Target, a putative pentatricopeptide repeat-containing protein from Pentapetalae: MTQKGVKPDEVTLLCMLLGYNHSGLVEEGKRIFESMRLHGVFPDRRHYSYMIDLLGRAGQVIEAEELLNQASSTGDSVMWSSLLQSCRIHQTKHVGRRAATKLMDLELEDLSVWLQALNFYSEIGEFETAIYIREVALARKMSGDIALYSHVP

Starting binder, a minibinder of 68 residues: PSSSASEREERLRALMRSLRERSREVYRRLRERQAANGDDEPDEEEEALQREFYALLKEQLRVAARLP

Predicted complex (target, then binder):
């Protein structure tokens, strides 16, 4: 991959992160990402996105949240959505609640965001909250597709 | 009290119960007003209920994020 004395460029590191992300190689991904920061190569949106997805799928949602907070303005709704989805899969309620709140604060009028929050709260068994999320979205004329999630008991 | 963390959790849970009780009341009134208005534009009362319900939901989500 790299020759001795040759610093990997941003694109090479991105390709490596993609490969580690695809293979679920969490520790390898962490090592490469930390190497970027130590050598003054600044991760861009794509590097963060692969790392957040890798960490989240592995269930390391606290670390993913910490990384998102470090990303500052680079962290966007797509990355917070990825973290929330991981919290649904791994049933990590406290990180998931924070991620859902952050996502809704970023994209308050986005139907997709309300749907993600609805799904998260439904899947962790907080059905009253899920019902309320659905009703608020409908009342604010985010109509249509939210009704498809009427499986909330 | 033997633990300040335990007291904060109990206060947050009490706040959540209060918010949920108020939300249920506002929700019932909102649904009744929407039914009365049918397909017409929301009137001032319906809009006020929508704003209150939205604010209550946001508070609930923020409190929920602070609970263990």
């Amino acid at each position: 991959m790299t020759q001795k004395g040759v610093k990997p460029d941003e694109v090479t590191l991105l390709c490596m992160l993609l490969g580690y992300n695809h293979s679920g190689l969490v520790e390898e991904g962490k090592r490469i990402f930390e190497s970027m920061r130590l050598h003054g190569v600044f991760p861009d949106r794509r590097h963060y996105s692969y790392m957040i997805d890798l960490l989240g799928r592995a269930g390391q949602v606290i670390e993913a949240e910490e990384l998102l907070n470090q990303a500052s303005s680079t962290g966007d709704s797509v990355m917070w959505s990825s973290l929330l989805q991981s919290c649904r899969i791994h049933q990590t309620k406290h990180v998931g609640r924070r991620a859902a709140t952050k996502l809704m604060d970023l994209e308050l009028e986005d139907l997709s965001v309300w749907l993600q929050a609805l799904n998260f709260y439904s899947e962790i068994g907080e059905f009253e909250t899920a019902i309320y999320i659905r009703e608020v979205a409908l009342a604010r004329k985010m109509s249509g597709d939210i009704a498809l999630y009427s499986h909330v008991p | 009290p033997s633990s300040s963390a335990s007291e904060r959790e109990e206060r947050l849970r009490a706040l959540m119960r209060s918010l949920r009780e108020r939300s249920r009341e506002v929700y019932r009134r909102l649904r009744e007003r929407q039914a009365a208005n049918g397909d017409d534009e929301p009137d001032e009362e319906e809009e006020a209920l929508q704003r209150e319900f939205y604010a209550l939901l946001k508070e609930q989500l923020r409190v929920a994020a602070r609970l263990p």

The site is a mostly helical face of the target. Its hydrophobic residues include Met104, Trp114, Tyr121, Tyr132, Ile133 and Val136, with Arg97, Arg98, Glu128 and Glu135 supplying charge. The binder lays two helices against it, the first along Glu128, Tyr132 and Glu135, the second across the hydrophobic patch and on toward the arginines.

Every structure and binding effect described here is computed, and none is measured. Each mutant is made from and compared with the template, the best design so far, which at first is the starting binder.

## Position 65

Problem: Ala65, in the binder's second helix, rests against the target's Arg97 and Arg98. What happens with glutamate in place of Ala65?

Solution: Predicted affinity falls sharply, and the mutant has no reliably modelled binding position. An acid looks a natural partner for arginines, but the fit here may be too close for its longer side chain. The template keeps alanine.

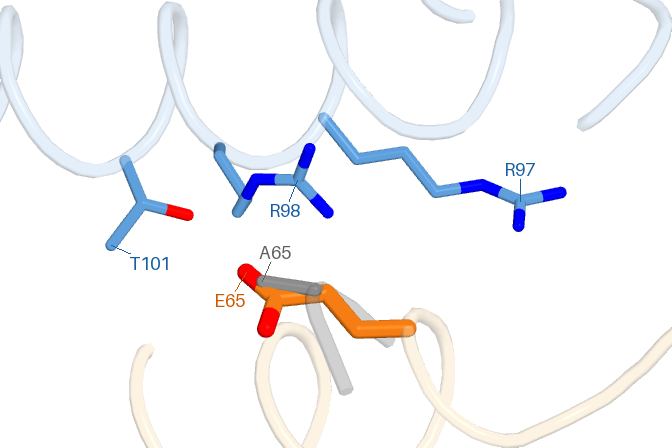
Glutamate in place of Ala65 near Arg97, Arg98 and Thr101, with the old side chain gray, the new one orange and the target's residues blue. Each close-up shows one of several predicted models, with close polar atoms joined by dashes; some don't hold up in repeat predictions, and the text doesn't count them.

## Position 24

Problem: Arg24, in the binder's first helix, lies against the target's Glu128 and forms a salt bridge with it. Can lysine in place of Arg24 do the same job?

Solution: The mutant badly underperforms in silico, and its placement on the target becomes uncertain. Positive charge alone seems insufficient. Arginine reaches farther, and its flat guanidinium group can meet both oxygens of a carboxylate, which may be what counts. Arg24 stays.

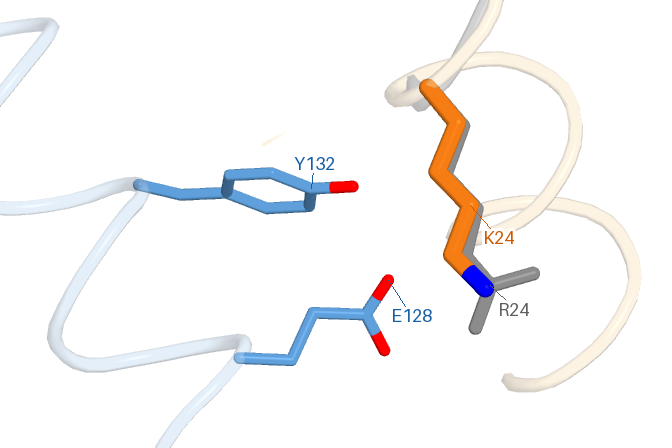
Lysine in place of Arg24, laid onto the template's pose, with the target's Glu128 and Tyr132.

## Position 68

Problem: Pro68 ends the binder's C-terminal loop and makes no lasting contact with the target. What does phenylalanine in place of Pro68 do?

Solution: Predicted affinity falls a long way, and no dependable complex emerges. The contacts do not explain this, though proline's rigid ring may help shape the tail. The change is discarded.

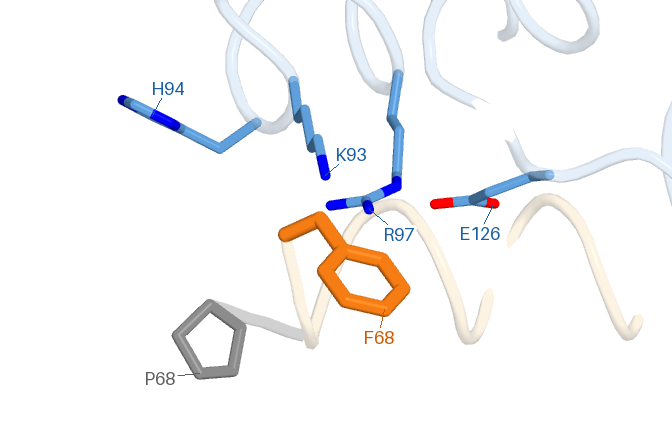
Phenylalanine in place of Pro68, laid onto the template's pose, with the target's Lys93, His94, Arg97 and Glu126.

## Position 27

Problem: Tyr27, in the binder's first helix, leans on the target's Glu135. How does tryptophan in place of Tyr27 fare?

Solution: It underperforms in silico by a wide margin, with no trustworthy binding arrangement. The broader indole ring may not fit where tyrosine lies. The template is unchanged.

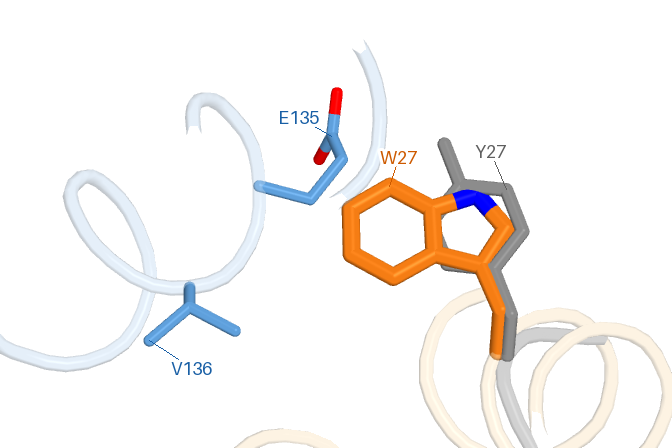
Tryptophan in place of Tyr27, laid onto the template's pose, with the target's Glu135 and Val136.

## Position 31

Problem: One turn farther along, the binder's Arg31 forms a salt bridge with the target's Glu135. What follows from glutamate in place of Arg31?

Solution: Predicted affinity falls steeply, and the model cannot place the mutant with confidence. Reversing the charge probably turns an attraction to Glu135 into repulsion. Arginine is retained.

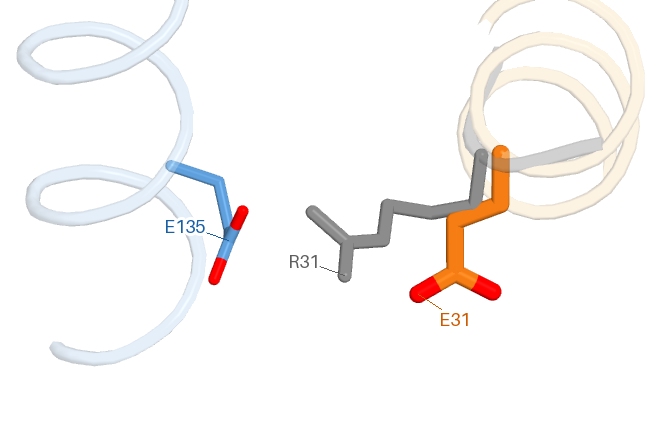
Glutamate in place of Arg31, laid onto the template's pose, with the target's Glu135.

## Position 23

Problem: Ser23, in the binder's first helix, sits against the ring of the target's Tyr132. What is the effect of glycine in place of Ser23?

Solution: This mutant heavily underperforms in silico, and how it would dock is unclear. Glycine offers the ring no side chain and tends to loosen helices, and either could contribute. Serine remains.

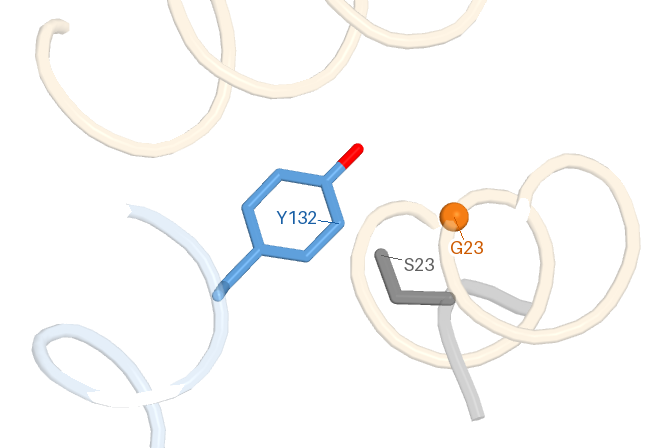
Glycine in place of Ser23, with the target's Tyr132.

## Position 68 again

Problem: The binder's Pro68 has no steady partner on the target. What about methionine in place of Pro68, a flexible, unbranched side chain?

Solution: Again predicted affinity falls far, without a credible docked structure. Since both methionine and phenylalanine lose, the cost may lie in giving up proline's backbone constraint, though the contacts cannot show this. Proline stays.

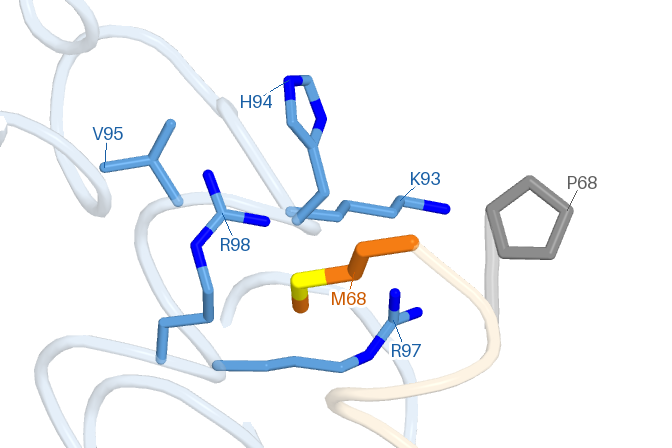
Methionine in place of Pro68, laid onto the template's pose, with the target's Lys93, His94, Val95, Arg97 and Arg98.

## Position 24 again

Problem: The binder's Arg24 offers the target's Glu128 both close packing and an opposite charge. How does leucine in place of Arg24 compare?

Solution: The mutant greatly underperforms in silico and finds no convincing seat on the target. Leucine suits a helix but cannot form a salt bridge, so this result, like lysine's, suggests a need for arginine's long, charged side chain. The template stands.

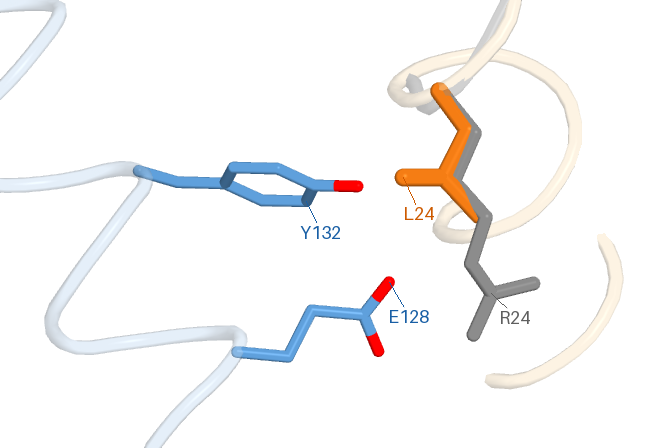
Leucine in place of Arg24, laid onto the template's pose, with the target's Glu128 and Tyr132.

## Position 54

Problem: Tyr54, in the binder's second helix, presses against the target's Trp114 and Val136. What comes of threonine in place of Tyr54?

Solution: Predicted affinity rises sharply, and this mutant becomes the template. Thr54 touches the same target residues, while the binder's Leu57 loses contact with Val136, so the contacts alone do not account for the gain. Perhaps tyrosine crowds this spot, and a small side chain that still bears a hydroxyl lets the helix settle.

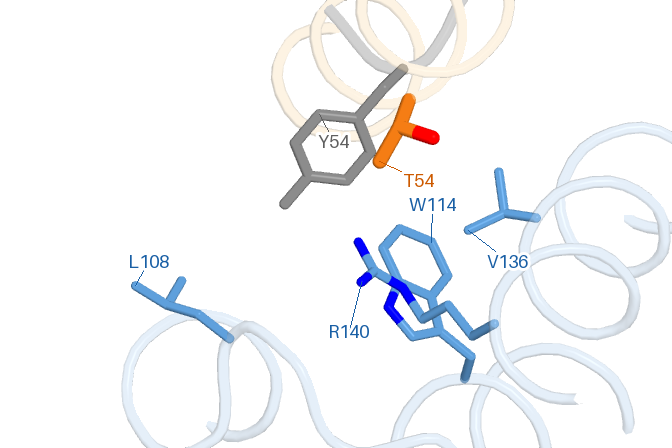
Threonine in place of Tyr54, with the target's Leu108, Trp114, Val136 and Arg140.

## Position 27 again

Problem: In the Thr54 template, the binder's Tyr27 lies against the target's Tyr132 and Glu135. How does tryptophan in place of Tyr27 behave in this setting?

Solution: It strongly underperforms in silico. Trp27 only brushes Glu135 and Ala139. The binder's Leu30 and Gln34 lose Glu135, and Thr54 loses Val136. New hydrogen bonds, from Ser23 to the target's Tyr132 and from Gln34 to the Ala139 backbone, do not make up for this, nor does Gln50 meeting Arg140. The larger ring seems a poor fit in either template, and tyrosine is kept.

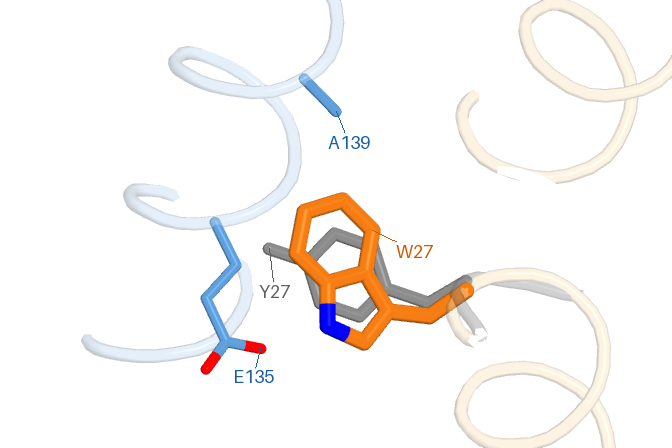
Tryptophan in place of Tyr27, with the old binder laid onto the new pose and the target's Glu135 and Ala139.

## Position 24 with Thr54 present

Problem: The binder's Arg24 still forms its salt bridge with the target's Glu128. What happens with serine in place of Arg24?

Solution: Predicted affinity falls markedly. Ser24 merely grazes the target's Tyr132, and the binder shifts. Its Arg20 now touches Glu128, Glu46 pairs with Lys141, and Gln34 bonds to the Ala139 backbone, but Tyr27 leaves Tyr132, and Leu30 and Gln34 leave Glu135. Taken with lysine and leucine, this suggests that arginine's grip on Glu128 positions the first helix. Arg24 is retained.

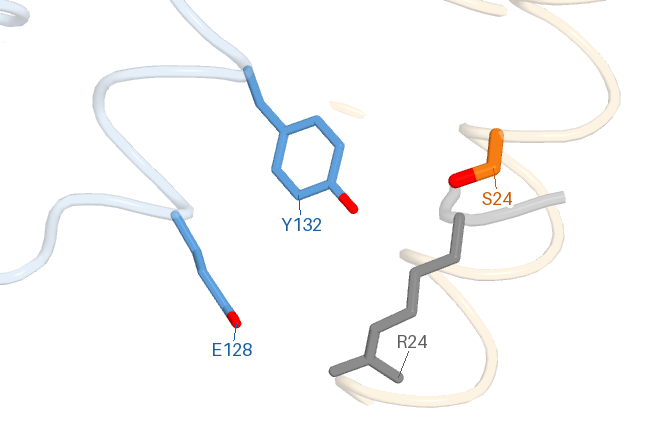
Serine in place of Arg24, with the target's Glu128 and Tyr132.

## Position 34

Problem: Gln34, late in the binder's first helix, hydrogen-bonds to the target's Glu135. What does aspartate in place of Gln34 bring?

Solution: The mutant underperforms in silico. It docks differently, with Asp34 forming a salt bridge to the target's Arg46, outside the original site. Aspartate is shorter, lacks glutamine's hydrogen-bond donor and would repel Glu135, which may disfavor the original arrangement. Glutamine stays.

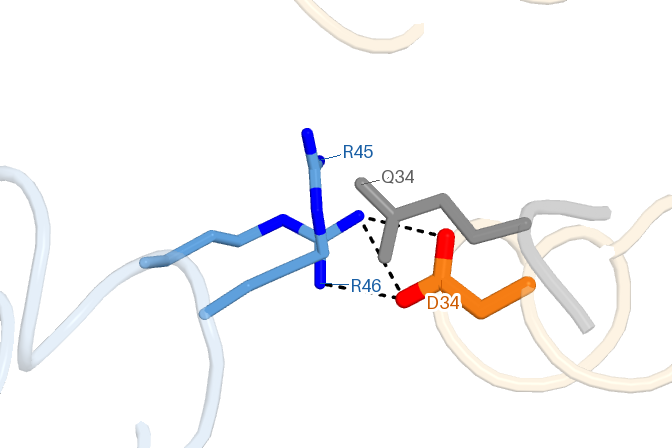
Aspartate in place of Gln34, with the old binder laid onto the new pose and the target's Arg45 and Arg46.

## Position 67

Problem: Leu67, in the binder's terminal loop, makes only glancing contact with the target's His94. Does glycine in place of Leu67 make a difference?

Solution: Predicted affinity falls substantially. Gly67 skims His94 as leucine does, and the differences lie far away. The binder's Arg24 loses its salt bridge to Glu128, and Tyr27 trades its packing on Tyr132 and Glu135 for a hydrogen bond to Glu135. Arg20 gains contact with the target's Glu128, and Phe53 with Ala139. Local contacts give no explanation, but a floppier tail may unsettle the helices. The change is dropped.

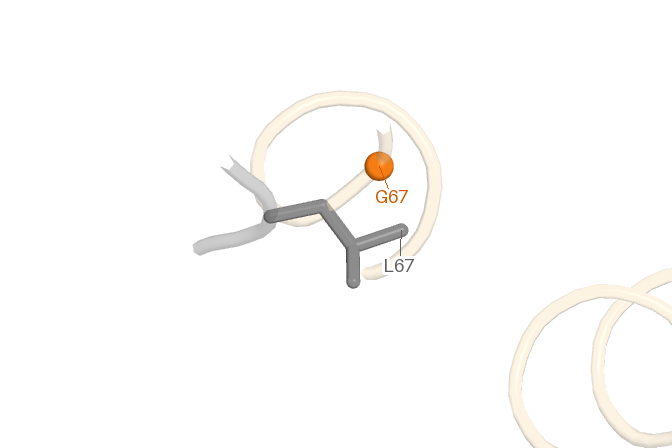
Glycine in place of Leu67, with no target residue near enough to be drawn.

## Position 60

Problem: Gln60, in the binder's second helix, just reaches the target's Tyr132. What results from histidine in place of Gln60?

Solution: The mutant outperforms the template in silico and replaces it. His60 hydrogen-bonds to the target's Thr129 and nestles against both Thr129 and Tyr132. A compact, polar ring probably suits this spot because it can pack and bond at once.

The first helix adjusts too. The binder's Arg13 pairs with Glu126, though it also nears the like-charged Arg97, and Arg20 meets Tyr132. Tyr27 lets go of Tyr132, and Leu30 and Gln34 release Glu135.

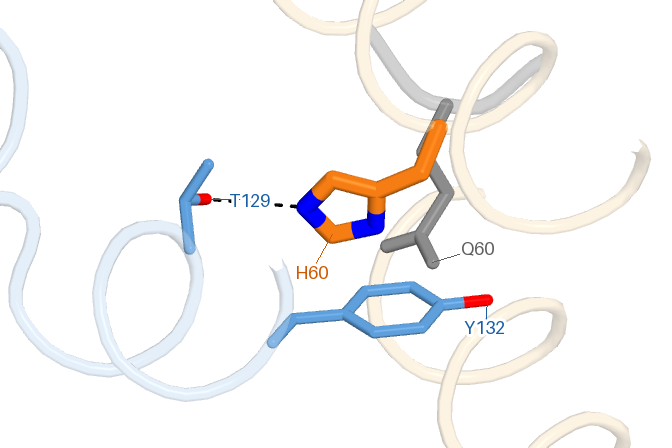
Histidine in place of Gln60, with the target's Thr129 and Tyr132.

## Position 54 again

Problem: With His60 present, the binder's Thr54 touches the target's Leu108 and hydrogen-bonds to Arg140. How does valine in place of Thr54, similar in shape but nonpolar, compare?

Solution: Predicted affinity falls. Val54 contacts Leu108 and Arg140 but makes no hydrogen bond, and the binder's Gln50 loses touch with Arg140. Together with the tyrosine result, this suggests that the position favors both small size and a hydroxyl. The template keeps threonine.

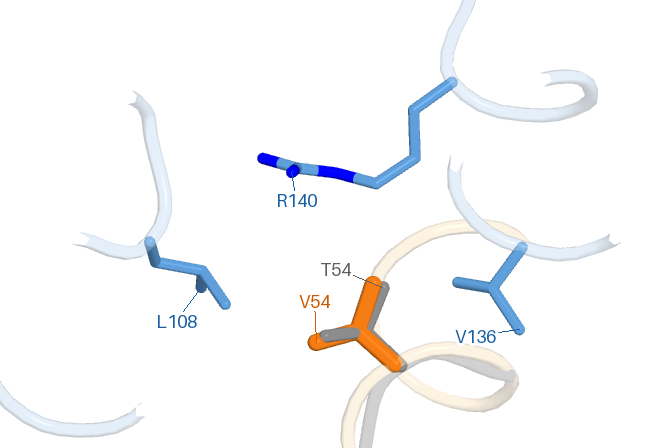
Valine in place of Thr54, with the target's Leu108, Val136 and Arg140.

## Position 57

Problem: Leu57, in the binder's second helix, fits among the target's Trp114, Tyr132, Ile133 and Val136, with a backbone hydrogen bond to Tyr132. What happens with isoleucine in place of Leu57?

Solution: The mutant underperforms in silico by a large margin. Ile57 keeps its packing on Trp114, Tyr132 and Val136 but loses Ile133 and the hydrogen bond. Elsewhere, the binder's Arg20 loses its salt bridge to Glu135, Gln34 loses its bond to the Ala139 backbone, and Arg13 moves away from Arg97. Isoleucine branches nearer the backbone, so it probably fills the pocket less well despite its equal size. Leucine stays.

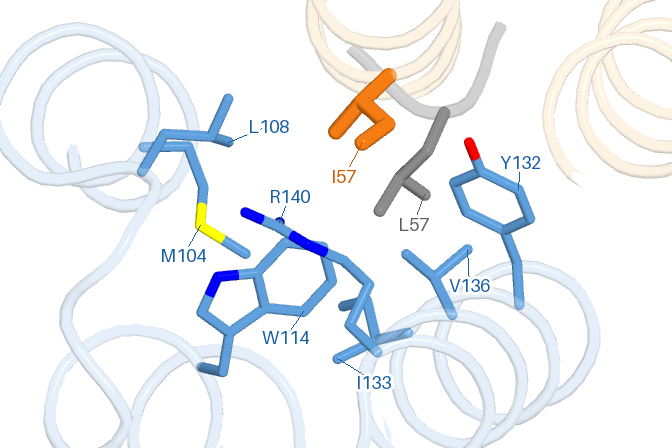
Isoleucine in place of Leu57, with the target's Met104, Leu108, Trp114, Tyr132, Ile133, Val136 and Arg140.

## The resulting design

The best design carries threonine in place of Tyr54 and histidine in place of Gln60. It far outperforms the starting binder in silico, and its interface is modelled with confidence.

Final sequence: PSSSASEREERLRALMRSLRERSREVYRRLRERQAANGDDEPDEEEEALQREFTALLKEHLRVAARLP

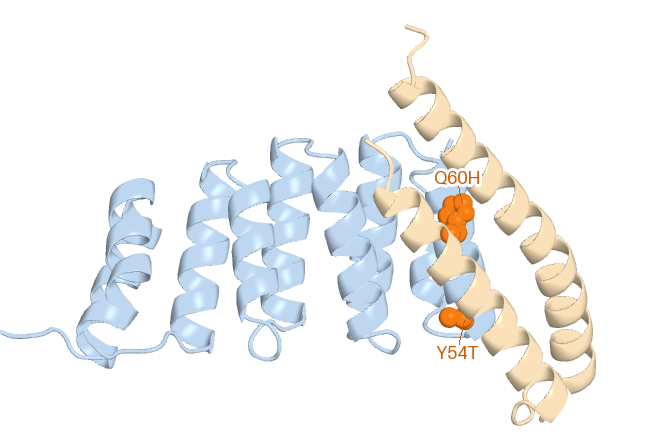
The whole final complex, with the target pale blue, the binder pale orange and the side chains that differ from the start as orange spheres.

## What this target wants

The predictions favor a closely fitted hydrophobic center on the binder's second helix. Position 57 prefers leucine to isoleucine in the pocket formed by the target's Trp114, Tyr132, Ile133 and Val136. The binder's Phe53 and Leu61, both untested, extend this packing toward Ala139 and Met104. Beside them, the predictions favor compact side chains that also hydrogen-bond: threonine at 54 for the target's Arg140 and histidine at 60 for its Thr129.

On the first helix, they favor arginine at 24 facing the target's Glu128, serine at 23 against Tyr132, tyrosine at 27 against Glu135, and glutamine at 34. Untested salt bridges ring the final interface, joining the binder's Arg13 to Glu126, Arg20 to Glu135, Glu46 to Lys141, and Lys58 and Arg62 to Asp105. Near the target's Arg97, the binder's own Ala65, Leu67 and Pro68 beat every replacement tried.

The predictions disfavor acids at binder positions 31, 34 and 65, glycine at 23 and 67, and bulkier rings at 27 and 54. They also warn against assuming that similar residues are interchangeable, since lysine for arginine, valine for threonine and isoleucine for leucine all lower predicted affinity here.